# Nanobody substitutions against a LytTR family transcriptional regulator

Target, a LytTR family regulator from Bacillota (possibly a single domain): MIKVKNKLNETVMISADNILFIEKQKKISLVYTSNRIGKTYKTLYELEAKLGDNFLRVHNSFIVNLDKIRRIREVSRRSYEINFDGYDKAALMSRYKFEEHKHRFPLL

Starting nanobody: QVQLQESGGGLVQAGGSLRLSCTASGRTFSDNGMGWFRQAPGKEREFVATVSWDGDRTDYADSVKGRFTISRDNAKNTVYLQMNSLKPEDTAVYYCAAGMFLRPREEEFYDYWGQGTQVTVSS

Predicted starting complex, target first:
């Protein structure tokens, strides 16, 4: 469970199993699920320490849930787009992180 | 832009063997998983085999398991399908496909496709 603020600035708890990905925007981390977006002041580094092994830091600004990935596409020589089942917003993966972790993506 | 070109198709008797090749040009081949699909006349295109970017992981359709072997040579930007113990029901156009994916049995997850090569197995 991750404590975040919703759109109305109310404190809510999000189950890690429901998290698709996390995006850093300046001092705020946005936690994306299929039906809501939460906000927290915890850094991606702090969130990595709390999240299980199925979460991966794939970019300076993104942590993804490996169990929720639908597709990975190369979008430039240095970056990859990660899409999630039933969700229209993508996360980004740097080429450095792809090379470091590509053994963890099943059947790539 | 990635271009894929199949070769090695043809006519063969039941029980025979063929080896299909697919050569990639363009973007880095070694970043992609590779797959083979096939389509018989009047049927939907179906999954045959897939191999991961590094060659370490493979998967096969049940109908070809034990008879077909997929492999890749990243130095030559080539993927192969060794087809043994061929049956008339293996007759189809065989397509090579490439993509970065987590669902390699599903054709929508392959971004690049070849034009296909005909395999005909006579009884």
């Amino acid at each position: 469970m991750i404590k975040v603020k919703n759109k109305l600035n109310e404190t809510v708890m999000i189950s890690a199993d429901n998290i698709l990905f996390i995006e850093k925007q300046k001092k705020i981390s946005l936690v994306y699920t299929s039906n809501r977006i939460g906000k927290t002041y915890k850094t991606l580094y702090e969130l990595e320490a709390k999240l299980g092994d199925n979460f991966l830091r794939v970019h300076n600004s993104f942590i993804v849930n490996l169990d929720k990935i639908r597709r990975i596409r190369e979008v430039s020589r240095r970056s990859y787009e990660i899409n999630f089942d039933g969700y229209d917003k993508a996360a980004l993966m740097s080429r450095y992180k792809f090379e470091e972790h590509k053994h963890r993506f099943p059947l790539l | 832009q990635v271009q894929l070109q199949e070769s090695g198709g043809g006519l063969v008797q039941a029980g025979g063997s063929l080896r299909l090749s697919c050569t990639a040009s363009g973007r880095t081949f070694s970043d992609n998983g590779m797959g083979w699909f096939r389509q018989a006349p009047g049927k939907e295109r179906e999954f045959v085999a897939t191999v991961s970017w590094d060659g370490d992981r493979t998967d096969y359709a049940d109908s070809v398991k034990g008879r077909f072997t997929i492999s890749r040579d990243n130095a030559k930007n080539t993927v192969y399908l060794q087809m043994n113990s061929l049956k008339p029901e293996d007759t189809a156009v065989y397509y090579c496909a490439a993509g970065m994916f987590l669902r390699p049995r599903e054709e929508e997850f392959y971004d690049y496709w070849g034009q296909g090569t005909q395999v005909t197995v006579s009884s």

The site included an arginine-rich stretch of target strand, R70, R71, I72, R73 and E74, along with strand residue Y80. Helices supplied L66, D67, K68, F98 and K102, and loops supplied I69, R77, D85 and the C-terminal P106, L107 and L108.

All structures and binding outcomes here were computational estimates, and none was measured. Numbering ran sequentially along each chain, without an antibody scheme. Every substitution was in the nanobody, and each design was compared with its parent sequence, the best one up to that point.

## CDR1 and CDR2

D31N in CDR1 was predicted to be beneficial. The starting nanobody had no reliable placement on the target, whereas this design settled with N31 against target F98 and hydrogen-bonded to target K102. A neutral amide may have suited the aromatic neighbour better than a carboxylate, while still accepting a bond from lysine. D31N entered the parent sequence.

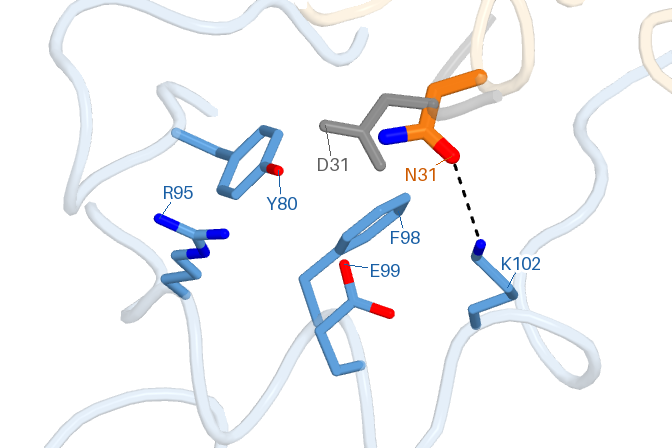
D31N, with the old side chain in gray, the new one in orange and target residues, including F98 and K102, in blue. Dashes in these pictures mark polar contacts in a single prediction; only those that persist from model to model count as bonds in the text.

N31I in CDR1, with S52Y and R57I in CDR2, was predicted to bind far more weakly and was discarded. In the parent, N31 had met target F98 and K102, while S52 and R57 both rested on target L108. The variant could not be placed with confidence. Isoleucine could not supply the hydrogen bond of N31, and tyrosine may have crowded L108, but these effects were not separable.

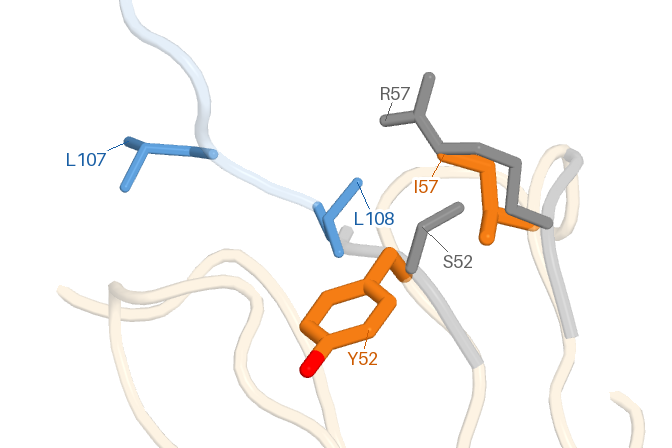
R57I and S52Y near target L107 and L108, with the variant laid onto the earlier design's pose.

## CDR3 and its CDR1 neighbours

The CDR3 combination L102A, R103S and E108Q underperformed in silico and was dropped. Binder L102 had packed against target I69, R70 and P106, and binder E108 had formed a salt bridge with R70 and a hydrogen bond to the R71 backbone. The variant's pose was uncertain. Losing packing and charge pairing may have outweighed any relief from removing binder R103, whose positive charge lay near R70.

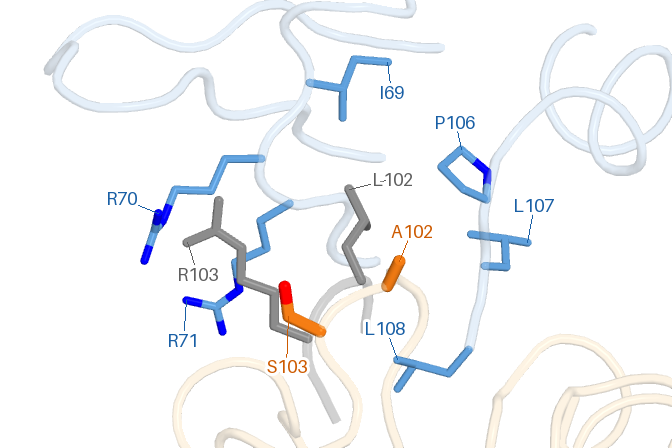
L102A and R103S with target I69, R70, R71 and P106 to L108.

F101L in CDR3 was predicted to be neutral. The phenylalanine had packed against target L108 and shared a main-chain hydrogen bond with it. Leucine kept only the bond, suggesting that the ring's packing added little. The parent sequence retained F101.

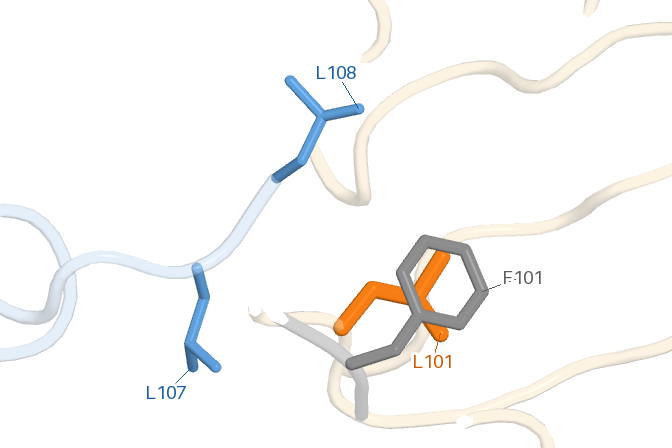
F101L beside target L107 and L108.

For G33A in CDR1, the predicted effect was negative, and glycine stayed. G33 had only grazed target L108, and the alanine design had no dependable pose. The surrounding loops of this particular parent may have accommodated a methyl group poorly, although the contacts did not show why.

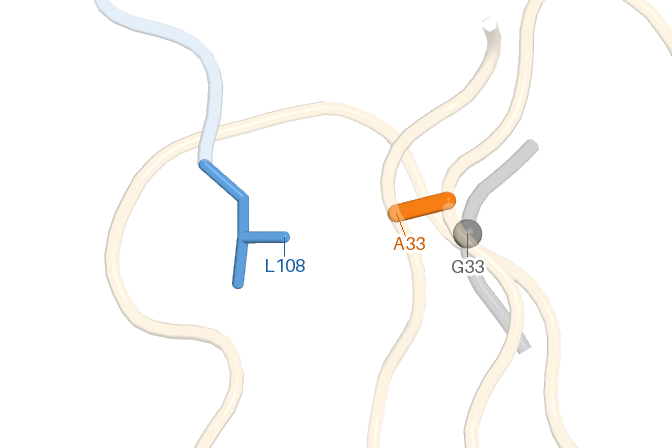
G33A next to target L108.

R27H and N31G in CDR1, together with M100E in CDR3, were expected to reduce affinity sharply and were not kept. Binder R27 had formed a salt bridge with target E74 while lying against the like-charged R77. N31 had engaged target F98 and K102, and M100 had sat among target I72, Y80, F98 and L107. No convincing complex emerged for the variant. A carboxylate in that hydrophobic cluster was plausibly costly, but the other two substitutions could also have contributed.

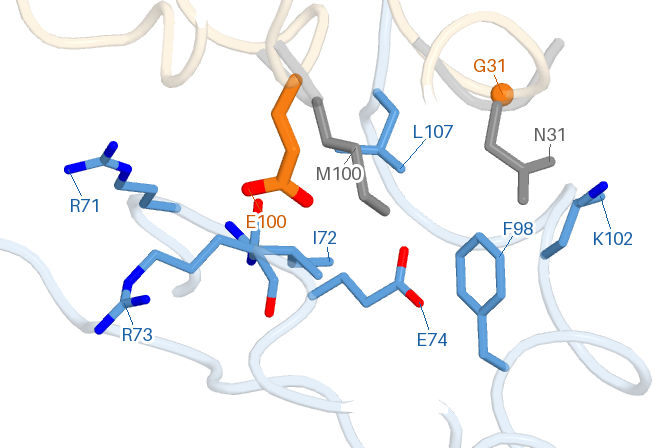
M100E and N31G near target I72, F98, K102 and L107, with the variant laid onto the earlier design's pose.

N32Y in CDR1, with L102R and F109L in CDR3, outperformed the parent in silico. Binder N32 had made no consistent contact, and Y32 just reached target E74. Binder L102 had packed on target I69, R70 and P106. Its replacement, R102, instead lay against D67, hydrogen-bonded to that residue's backbone and paired its own main chain with that of R70. Binder L109 packed on both R70 and R71, where phenylalanine had met only R70.

Elsewhere, binder M100 lost contact with target L107 but gained a main-chain hydrogen bond with I72, and binder R103 gained a salt bridge with target D85. CDR3 thus seemed better aligned with the target strand, though no single substitution could be credited. All three were carried forward.

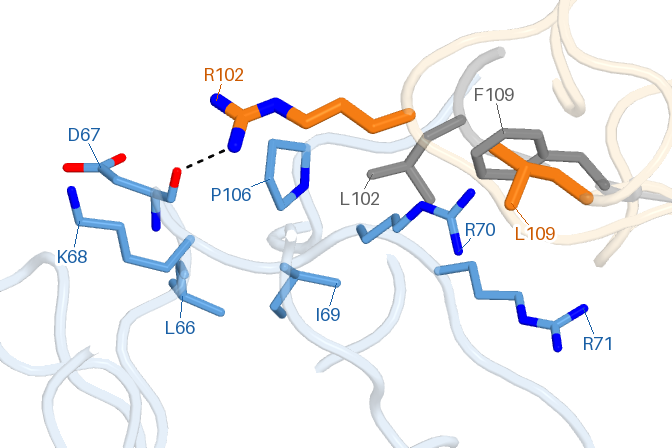
L102R and F109L along target L66 to R71 and P106.

## Around the target's L108, R70 and R71

R57P in CDR2 was predicted to be deleterious and was set aside. The arginine had packed against target L108, which proline scarcely reached. The long aliphatic part of arginine probably helped cover that leucine, and proline may also have constrained the loop.

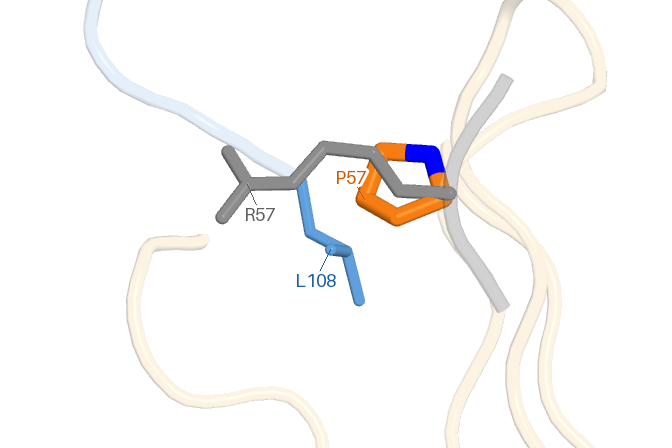
R57P beside target L108.

G33L was predicted to bind much more weakly, so the parent sequence was unchanged. Like glycine, leucine made only marginal contact with target L108. Binder F101 gained packing on target R71, while binder R102 lost its packing on D67. These shifts suggested that the bulky side chain disturbed CDR3 without adding useful contact of its own.

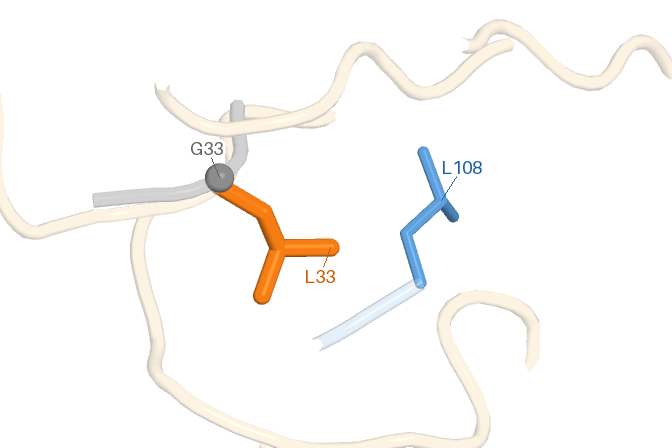
G33L and target L108.

L109G in CDR3 was expected to reduce affinity and was not adopted. Binder L109 had lain against target R70 and R71, whereas glycine kept only a faint contact with R71. Arginines offer nonpolar surface along their stems, and a hydrophobic side chain here appeared to make use of it.

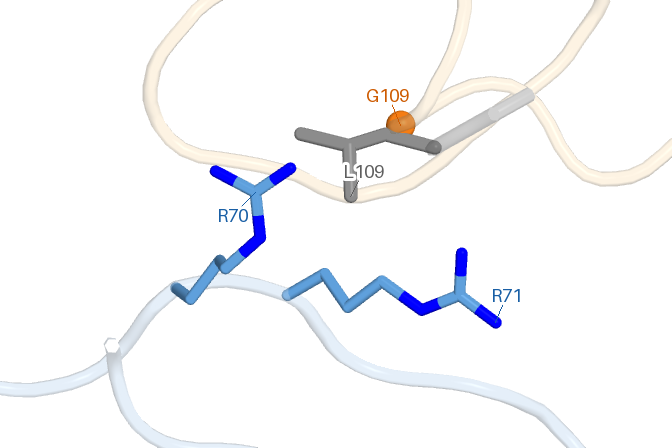
L109G facing target R70 and R71.

G33F underperformed by a wide margin in silico and was also dropped. Glycine's slight contact with target L108 gave way to a design with no trustworthy pose. Together with the leucine result, this implied too little room at position 33 for a large side chain.

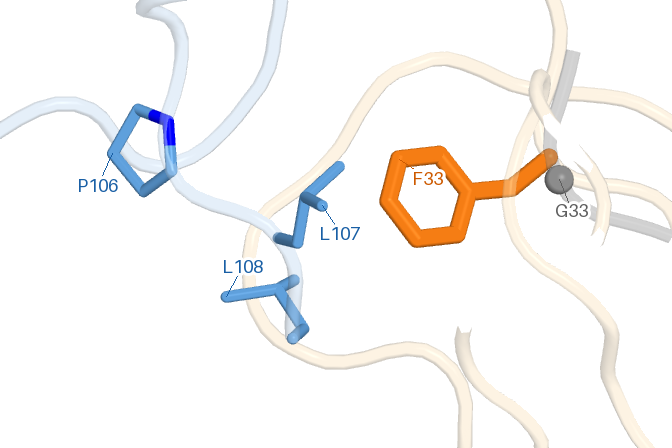
G33F near target P106, L107 and L108.

F101L, now made in the parent carrying Y32, R102 and L109, was predicted to bind more tightly. Both phenylalanine and leucine made the main-chain hydrogen bond with target L108, so the contacts did not explain the gain. The smaller side chain may have fitted the altered CDR3 better, which would account for its earlier neutrality. L101 joined the parent sequence.

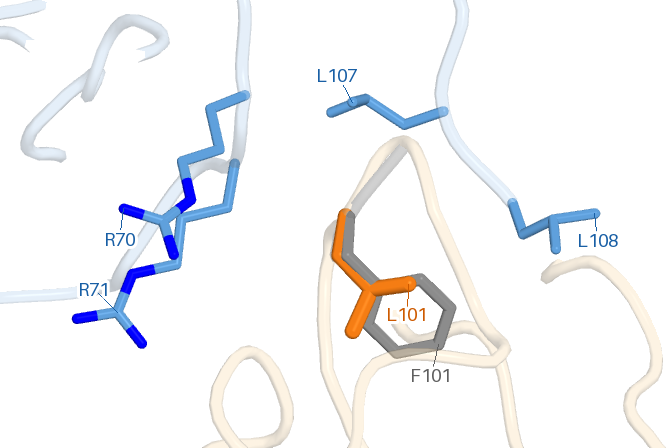
F101L with target R70, R71, L107 and L108.

## The basic strand and its hydrophobic flank

E106K in CDR3 had a negative predicted effect and was not retained. Binder E106 had been in light contact with target R70, and lysine found no stable partner. Binder R103 also no longer lay close to R70, but that brought no net benefit. Even a peripheral acid probably suited this basic surface better than another positive charge.

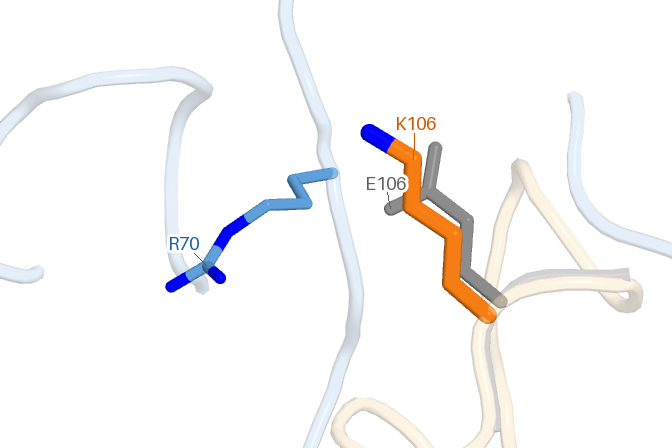
E106K near target R70.

L101D was predicted to be strongly deleterious, and leucine remained. Binder L101 had shared a main-chain hydrogen bond with target L108, but the aspartate design could not be positioned reliably. Although aspartate has the same backbone groups, its charge was probably hard to accommodate at a position that had accepted two hydrophobic residues.

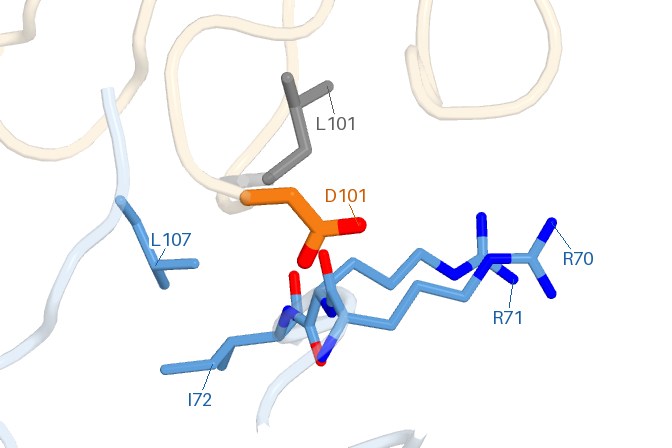
L101D near target R70, R71, I72 and L107, with the variant laid onto the earlier design's pose.

D111G in CDR3 was expected to reduce affinity greatly and was discarded. Binder D111 had formed a salt bridge with target R71 and packed against R73. With glycine, the pose became uncertain. The carboxylate appeared to be an important anchor on the arginine-rich strand, although extra loop flexibility might have contributed.

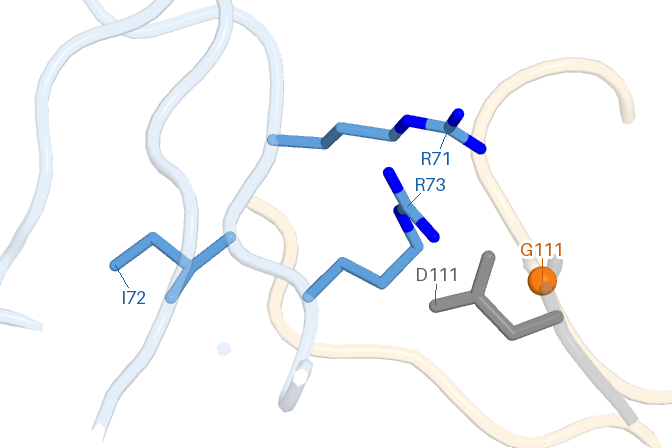
D111G opposite target R71, I72 and R73.

E108D in CDR3 performed about as well as the parent in silico. Binder E108 had formed a salt bridge with target R70, whereas the shorter aspartate merely brushed R71. Keeping a negative charge near these arginines may have mattered more than the specific bridge. The parent sequence kept glutamate.

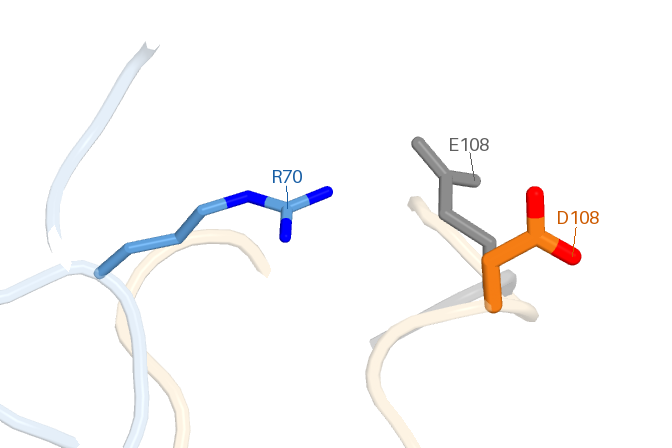
E108D beside target R70.

M100L was predicted to bind more weakly, so methionine stayed. Both residues made the main-chain hydrogen bond with target I72 and packed on I72 and F98. Leucine, however, traded contact with target Y80 for L107, and binder R27 gained packing on target R77. The unbranched, flexible methionine probably fitted the cluster better by reaching Y80.

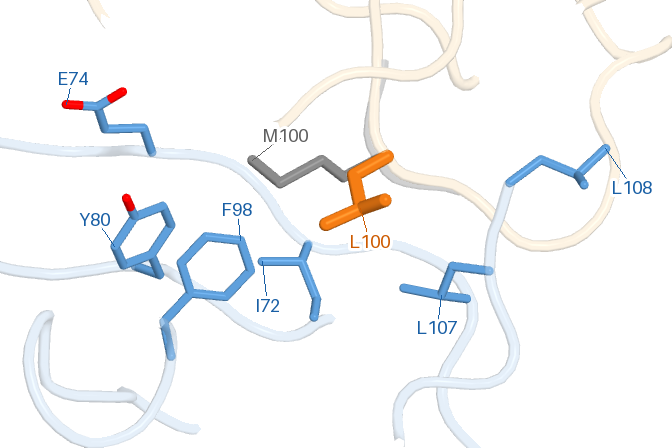
M100L among target I72, Y80, F98 and L107.

G33A, this time in the parent carrying Y32, L101, R102 and L109, was expected to enhance affinity and was kept. Glycine had made a main-chain hydrogen bond with target L108 in this parent, and alanine packed against that leucine instead. Since the same substitution had underperformed earlier, the intervening changes had perhaps made room for a methyl group.

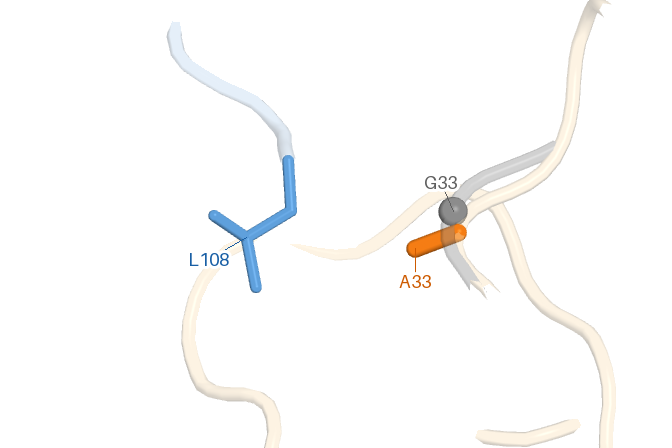
G33A alongside target L108.

## The whole interface

The best design carried D31N, N32Y, G33A, F101L, L102R and F109L. It was predicted to bind far more tightly than the starting nanobody, and its interface was modelled with confidence.

Final sequence: QVQLQESGGGLVQAGGSLRLSCTASGRTFSNYAMGWFRQAPGKEREFVATVSWDGDRTDYADSVKGRFTISRDNAKNTVYLQMNSLKPEDTAVYYCAAGMLRRPREEELYDYWGQGTQVTVSS

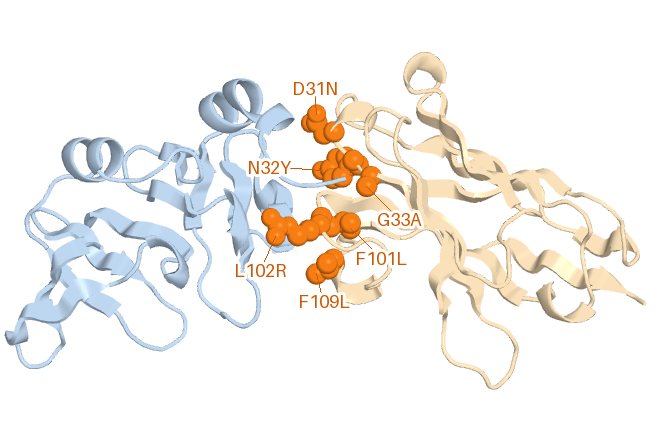
The final complex, with the target in pale blue, the binder in pale orange and side chains that differ from the start as orange spheres.

The predictions favored a CDR3 that paired its backbone with the target strand, through M100 to target I72 and R102 to target R70. Methionine suited the cluster of target I72, Y80 and F98 better than leucine. Binder R102 also hydrogen-bonded to the backbone of target L66, D67 and I69, though its contribution was never isolated. The strand's arginines called for acids, above all binder D111 against R71, with binder E106 and E108 at R70 and aspartate tolerated at 108. Binder L109 added hydrophobic packing on R70, and R103 paired with target D85.

Target L108 formed a second focus, surrounded by binder A33, S52, W53, R57 and P104 and hydrogen-bonded to the main chain of L101. In CDR1, the models favored a neutral amide at position 31 against target F98 and K102, while Y32 hydrogen-bonded to target E74.

The predictions disfavored large residues at binder position 33, aspartate at 101, lysine at 106, proline at 57 and glycine at 109 or 111. Alanine at 33 and leucine at 101 were favored only after neighbouring residues had changed, so such small adjustments of fit had to be judged in their sequence context.